# Fitting a minibinder to an OmpR/PhoB-type domain

The starting design is a 93-residue minibinder that lays its second and third helices, along with nearby loops, against an OmpR/PhoB-type domain-containing protein from Beijerinckiaceae. The site spans helices, strands and loops of the target and is rich in arginine and lysine. All structures and binding outcomes here are computed, and none has been tested by experiment.

Target sequence: MMRHLIEIELLTPLRIGDIDLSRETRRITRAGRNIHVSPIEFRLLECLMETPGGILSRTQLLEKVWGSSKIDNRTVDTHISRLRKVLVRDDEADPIKTVRGRGYRLIETFTKDGFNRT

Starting binder: MKELVKEVIDELAELVKSNIDLSPYEDGYGVVEVKDGELSDLDFATVYNIAQSMLYDKLEEELGYEVDEDAEVEQEVYSYMNKIVKAVVEKAQ

In silico complex, binder last:
Amino acid sequence: MMRHLIEIELLTPLRIGDIDLSRETRRITRAGRNIHVSPIEFRLLECLMETPGGILSRTQLLEKVWGSSKIDNRTVDTHISRLRKVLVRDDEADPIKTVRGRGYRLIETFTKDGFNRT
Amino acid sequence: MKELVKEVIDELAELVKSNIDLSPYEDGYGVVEVKDGELSDLDFATVYNIAQSMLYDKLEEELGYEVDEDAEVEQEVYSYMNKIVKAVVEKAQ
Repeated sequence: MMRHLIEIELLTPLRIGDIDLSRETRRITRAGRNIHVSPIEFRLLECLMETPGGILSRTQLLEKVWGSSKIDNRTVDTHISRLRKVLVRDDEADPIKTVRGRGYRLIETFTKDGFNRT
Repeated sequence: MKELVKEVIDELAELVKSNIDLSPYEDGYGVVEVKDGELSDLDFATVYNIAQSMLYDKLEEELGYEVDEDAEVEQEVYSYMNKIVKAVVEKAQ
């Protein structure tokens, strides 16, 4: 794949389940609700959404988000915790799965009044 | 599912209340500290990840297959996770 196609794909808005992420406006909504996050949490969610169903290790997330895998892996866990707290309300399913010993991935979640099927 | 959720809450709350070092658990880290009814962001992640692993283990034993193979069960687990962590904290303090 040409380098220019990779750069264009990085500008493409992302949608997984009930979550929408705009790379251009840096906005996140979940089921139409605005989600306010720090730049770090935005980049974490962006990385997970770019790899739908795929597992990103803590080392991979450190490299992608902090630019260095020499940082303590627990930094990822701290920021995932913060991201979960803003994404998940009341009876909503948490879209972020911890994969034991491997890292994190985004799962597709569904709203009560419908399925995200197209 | 509710019975297994209760088992996870009871078992993990006992570990937290007893100040058991959780680092032997997959994705565990040190001793979790409940202060004023709250967890630090890191301790929250530790309790969350261990609770999830415990629930997956119990479910997979009962079901006879991996939770990852059943999207409906997996989504149900993740609808409980924040409630589980809250209940663990409440029981451990």

Each mutant is made from, and compared with, the working design, meaning the best binder so far.

## 1. S53N and Q75N

Binder S53 in helix 2 rests against target R100, and Q75 in helix 3 against target F110. What happens when both become asparagine?

The pair is predicted to stabilize the complex, and this mutant becomes the working design. Both residues keep their packing, while N53 adds hydrogen bonds to R100 and N75 adds one to the backbone of F110. The short amides seem well placed, though either could be responsible for the gain.

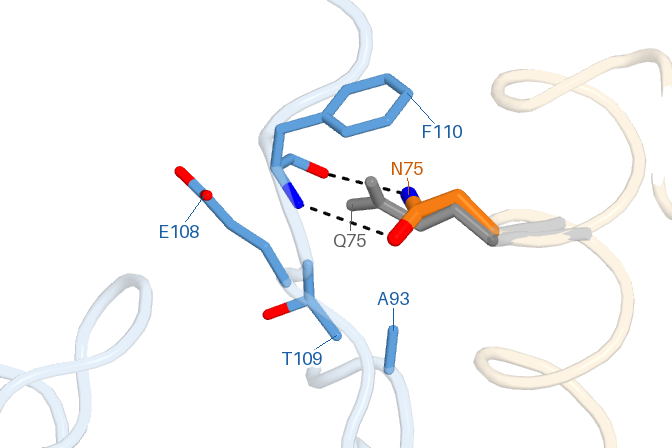
Q75N is shown near target A93, E108, T109 and F110, with the old side chain gray, the new one orange and target residues blue. Throughout, dashed lines are the polar contacts of just the one model drawn; some don't hold up in repeat predictions, and the text doesn't count them.

## 2. A45G

In helix 2, A45 packs against target D77 and makes a backbone hydrogen bond with target S81. Does its methyl group matter?

Removing it is computed to be strongly unfavorable. G45 only grazes S81, and binder Y29 loses contacts too. Glycine probably leaves a gap and loosens the helix.

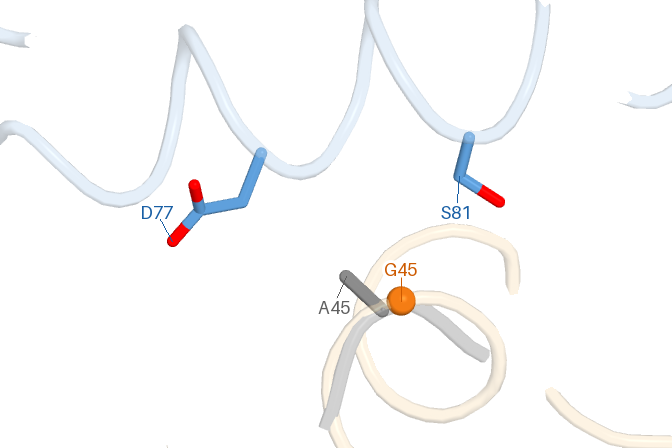
A45G is shown with target D77 and S81.

## 3. N82F

Binder N82, in helix 3, touches only target V88. How does an aromatic ring fare here?

The replacement is computed to be favorable and joins the working design. F82 reaches target R84 and K85 as well as V88. Arginine and lysine have long hydrocarbon stems, which likely offer the ring a nonpolar surface.

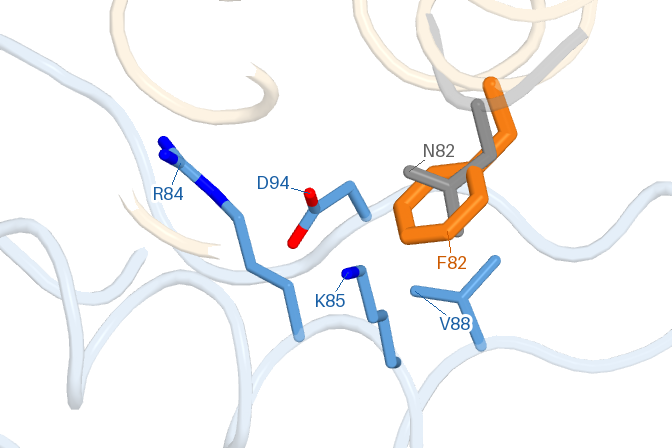
N82F is shown with target R84, K85, V88 and D94.

## 4. E7Q and Y56D

E7 in helix 1 has no lasting target contact, while Y56 in helix 2 leans on target K97. What comes of moving a negative charge toward the interface?

Predicted stability is essentially unchanged, so the working design stays. Q7 remains out of contact and D56 merely brushes target R100. The tyrosine's packing appears dispensable, or its loss is offset.

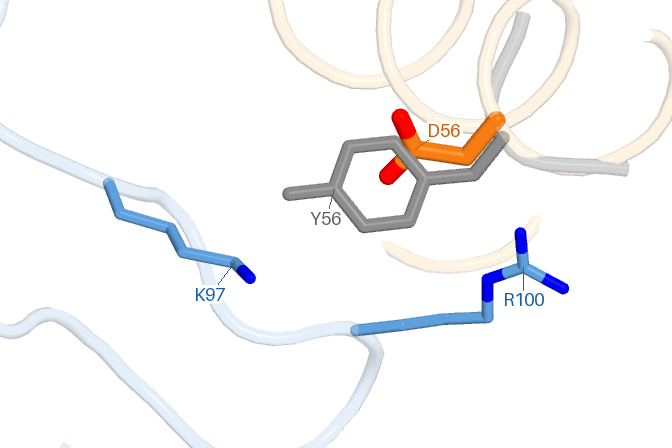
Y56D is shown with target K97 and R100.

## 5. D68K

The binder's loop residue D68 forms a salt bridge with target K97. What if its charge is reversed?

The complex is predicted to be greatly destabilized. K68 finds no stable partner, plausibly because K97 now repels it.

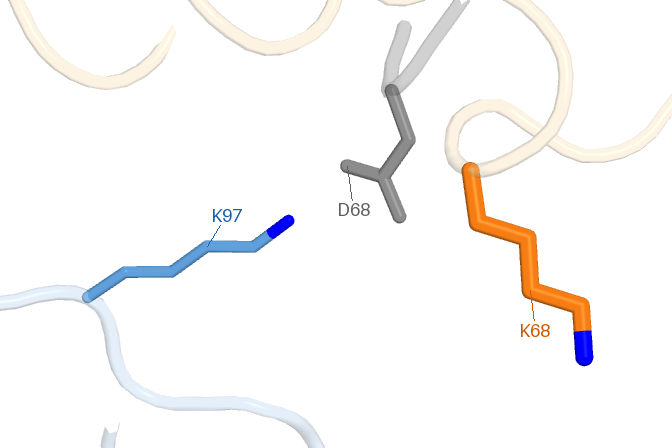
D68K is shown with target K97.

## 6. Y48F

Y48 in helix 2 packs against target R84 and D94 and hydrogen-bonds to D94. Is the ring enough without its hydroxyl?

This mutant is computed to be highly unfavorable. F48 keeps R84 but loses D94 entirely, suggesting that the hydroxyl anchors the ring to the acid.

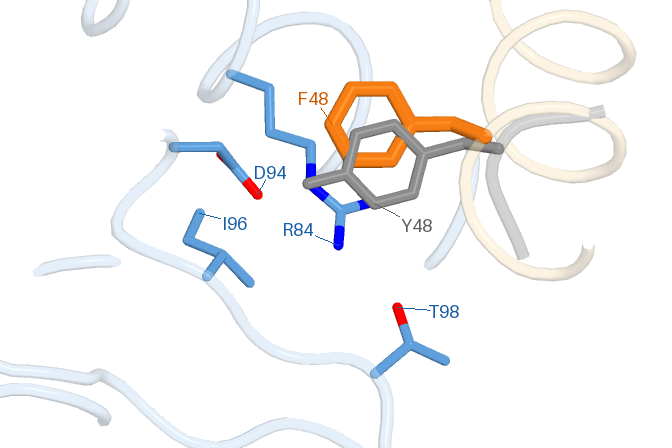
Y48F is shown with target R84, D94, I96 and T98.

## 7. L42F and E74D

L42 in helix 2 touches target R74, and binder E74 in helix 3 forms salt bridges with target K97 and R105. What follows from enlarging one and shortening the other?

Together they are predicted to destabilize the complex severely. F42 adds contact with target D77, but D74 bridges only to K97. Aspartate may be too short to reach R105, although the ring could share the blame.

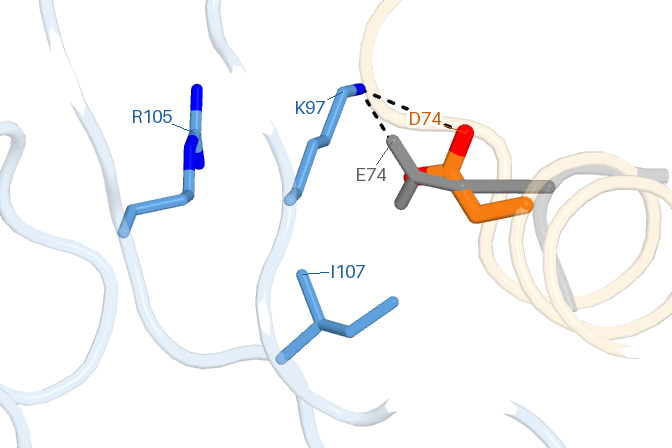
E74D is shown with target K97, R105 and I107.

## 8. E26T

E26, in a binder loop, lies against target R100 and G101. Can threonine do the same job?

The computed effect is very unfavorable. T26 holds no contact, probably lacking both the reach and the negative charge that suit an arginine neighbor.

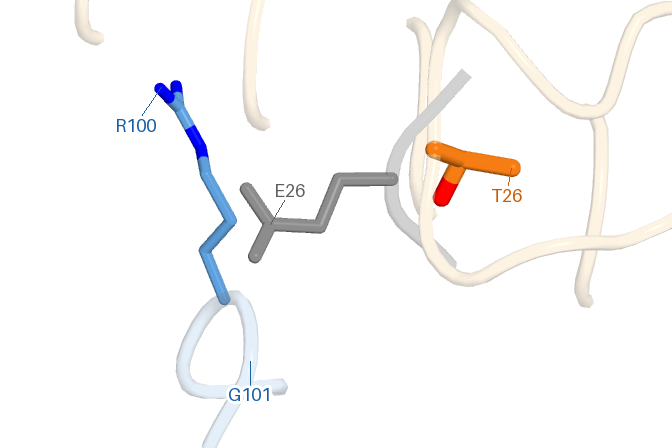
E26T is shown with target R100 and G101.

## 9. L42F and F82H

Binder L42 meets target R74, while F82 covers target R84, K85 and V88. How does L42F fare alongside a more polar ring at 82?

The combination is computed to be unfavorable. F42 again adds target D77, and H82 gives up K85 while gaining a hydrogen bond to target D94. That bond may not repay the lost nonpolar packing, but the two replacements cannot be separated.

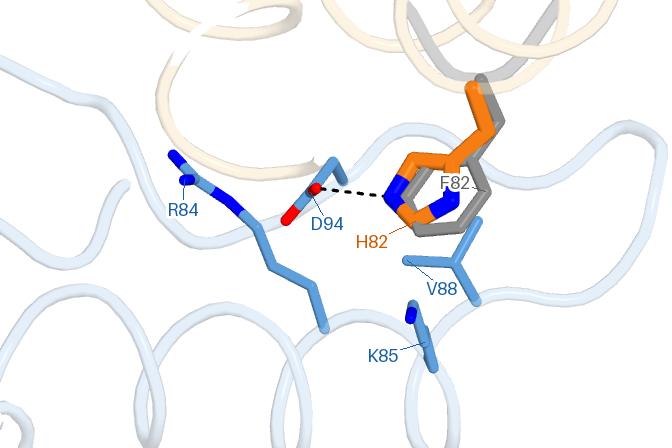
F82H is shown with target R84, K85, V88 and D94.

## 10. N49H

N49 in helix 2 packs against target T98 and hydrogen-bonds to it. What does histidine bring?

It is predicted to destabilize the complex. H49 keeps T98 and adds target R84 and Y104, yet binder E26 and D27 let go of target G101. The local contacts do not explain the result, though the larger ring may shift the fit.

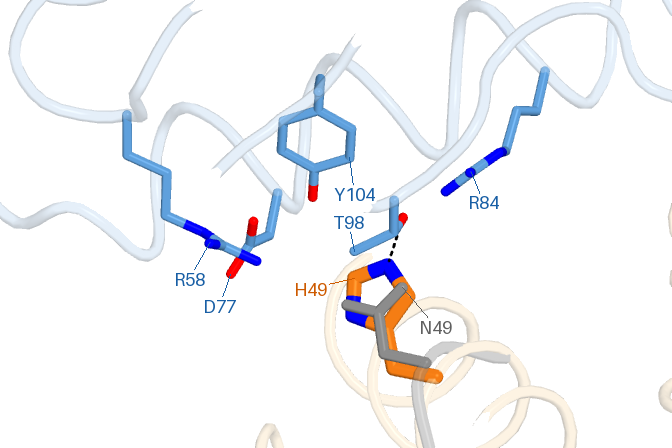
N49H is shown with target R58, D77, R84, T98 and Y104.

## 11. L39H and A71Q

Loop residue L39 hardly reaches target K85, and A71 in helix 3 just brushes target F110. What do polar side chains do at these margins?

The prediction is a large destabilization. The binder no longer settles into a reliable position, so the cause cannot be traced to either replacement.

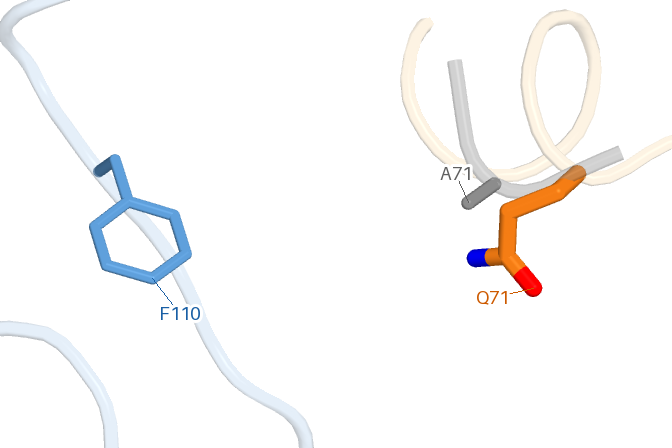
A71Q is shown with target F110.

## 12. Y48K and Y78E

Binder Y48 holds target R84 and D94. Y78, in helix 3, packs against target D94, K97 and I107 and shares a backbone hydrogen bond with D94. Can charges stand in for both rings?

The exchange is computed to be deeply unfavorable, and the docking becomes uncertain. Flexible charged chains presumably cannot reproduce the rings' packing, even with opposite charges nearby.

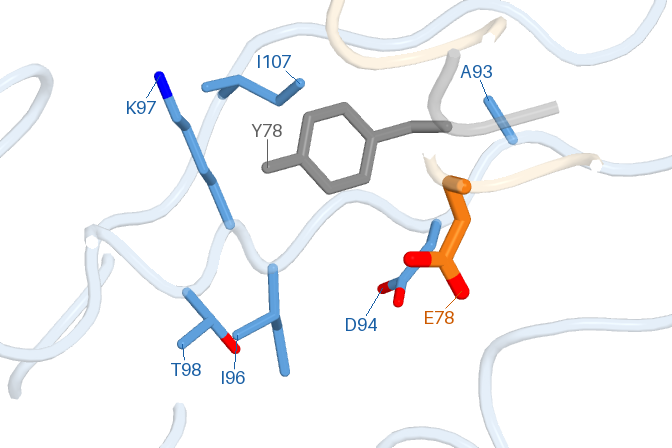
Y78E is shown with target A93, D94, I96, K97, T98 and I107.

## 13. L39F and D41W

Binder L39 skims target K85. D41, in helix 2, touches target T78 and S81 and forms salt bridges with target R82 and K85. How do two aromatics compare?

They are predicted to destabilize the complex markedly. F39 makes no lasting contact, W41 packs broadly but forfeits both salt bridges, and binder F44 loses its contacts. The missing charge and added bulk at 41 are likely causes.

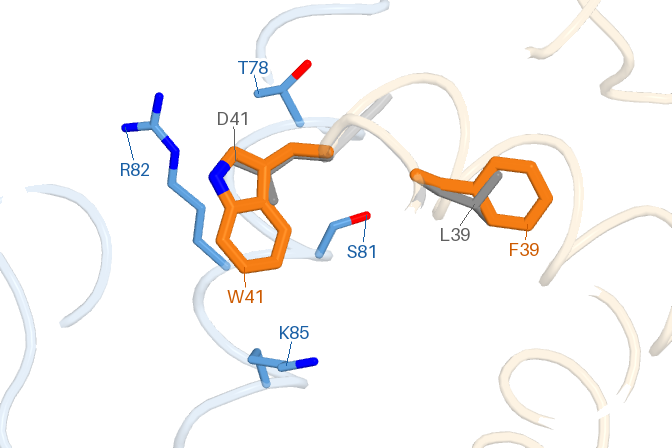
D41W and L39F are shown with target T78, S81, R82 and K85.

## 14. D27N

Loop residue D27 forms a salt bridge with target R58 and a hydrogen bond with the backbone of target G101. Will a neutral side chain of similar shape serve?

The replacement is computed to be strongly unfavorable. N27 retains only a hydrogen bond to R58, which points to the charge as important.

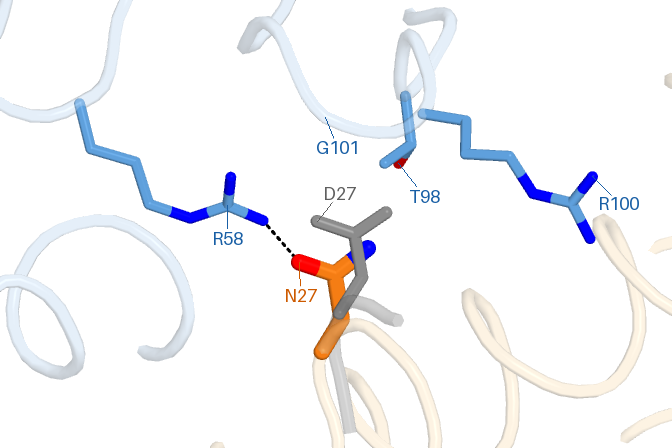
D27N is shown with target R58, T98, R100 and G101.

## 15. Y29A and F44Y

Y29, in a loop, packs against target R74 and D77 and hydrogen-bonds to D77. F44, in helix 2, lies on target S81 and K85. What if one loses its ring and the other gains a hydroxyl?

A steep loss of stability is predicted. A29 scarcely meets R74, and Y44 keeps only K85. The loop also appears to rearrange, breaking binder D27's salt bridge and bringing binder E26 near the like-charged D77, so Y29 may help hold it in place.

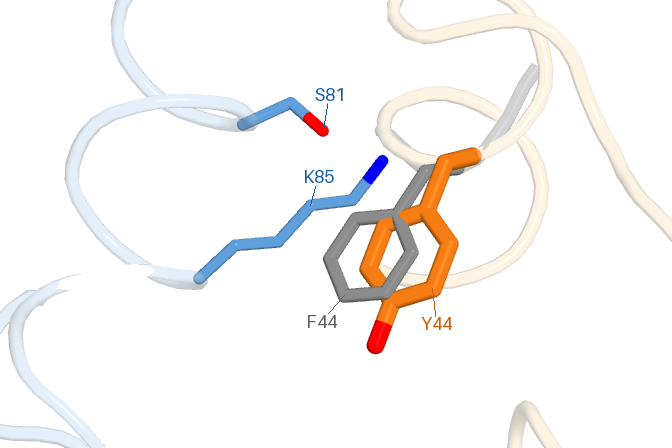
F44Y is shown with target S81 and K85.

## 16. L42F and Y48W

Binder L42 sits against target R74, and Y48 against target R84 and D94. Is there room for larger side chains at both?

This mutant is computed to be very unfavorable, with no dependable binding arrangement. Both earlier L42F mutants still docked, which casts suspicion on tryptophan, bulkier than tyrosine and without its hydroxyl.

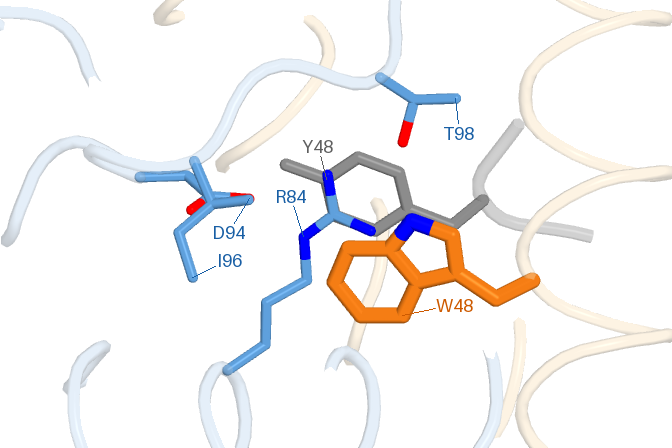
Y48W is shown with target R84, D94, I96 and T98.

## 17. A71M

Binder A71 is only just within reach of target F110. What does a long nonpolar side chain do here?

Methionine is predicted to destabilize the complex sharply. M71 makes no persistent contact, and binder E72 and N75 both lose F110. Extra bulk may displace this part of the interface, which would also fit the mutant containing A71Q.

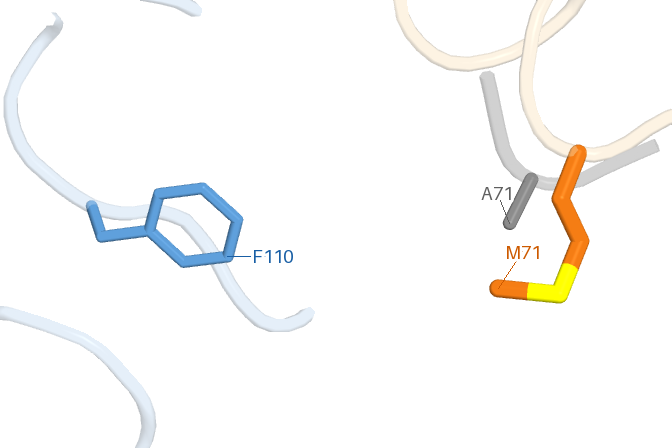
A71M is shown with target F110.

## 18. F44L and F82L

Binder F44 covers target S81 and K85, and F82 covers target R84, K85 and V88. Can leucine fill both places?

The pair is computed to be highly unfavorable. L44 keeps only K85 and L82 only V88. Leucine seems too small to span these surfaces, though each position's share is unknown.

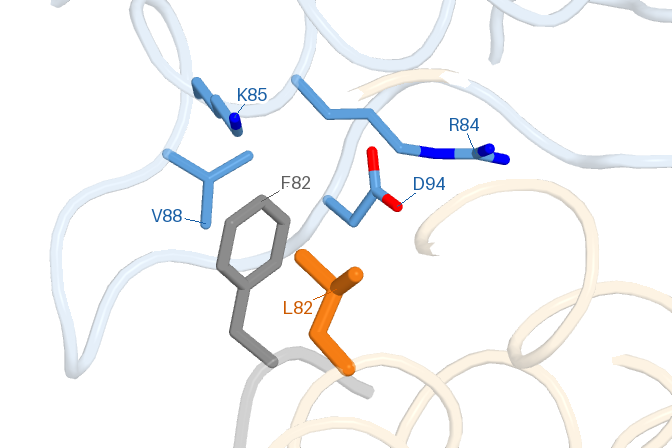
F82L is shown with target R84, K85, V88 and D94.

## What this target wants

The best design overall is mutant 3, which carries S53N, Q75N and N82F and is predicted to form a far more stable complex than the starting design.

Final binder: MKELVKEVIDELAELVKSNIDLSPYEDGYGVVEVKDGELSDLDFATVYNIAQNMLYDKLEEELGYEVDEDAEVENEVYSYMFKIVKAVVEKAQ

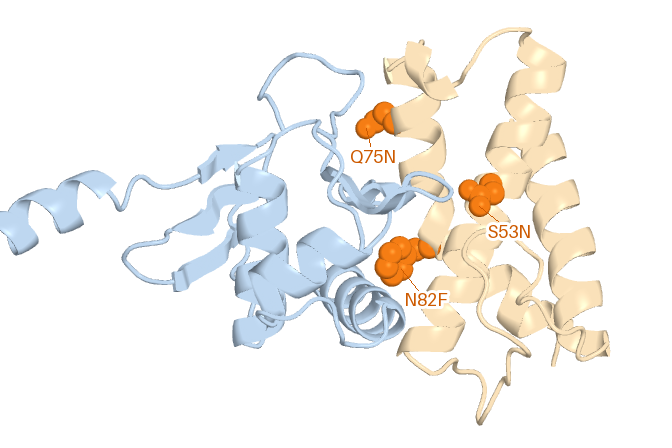
The final complex is shown with the target pale blue, the binder pale orange and the side chains that differ from the start as orange spheres.

The predictions favor acids facing the target's basic residues: binder D27 at R58, D68 at K97 and E26 beside R100. Mutants with paired replacements suggest the same for binder D41 at R82 and K85, and for binder E74 at K97 and R105.

They also favor tyrosine at binder position 48, bonded to target D94, and phenylalanine at 82, across target R84, K85 and V88. The binder's rings at 29, 44 and 78 look worth keeping, though none was changed alone. Asparagine suits binder position 49 and, as a pair, 53 and 75, while alanine suits 45 and 71.

The models discourage neutralizing or reversing those acids, removing the hydroxyl at 48, placing glycine at 45, and adding bulk at 49 or 71. An extra local contact is a poor bargain if the rest of the interface slips.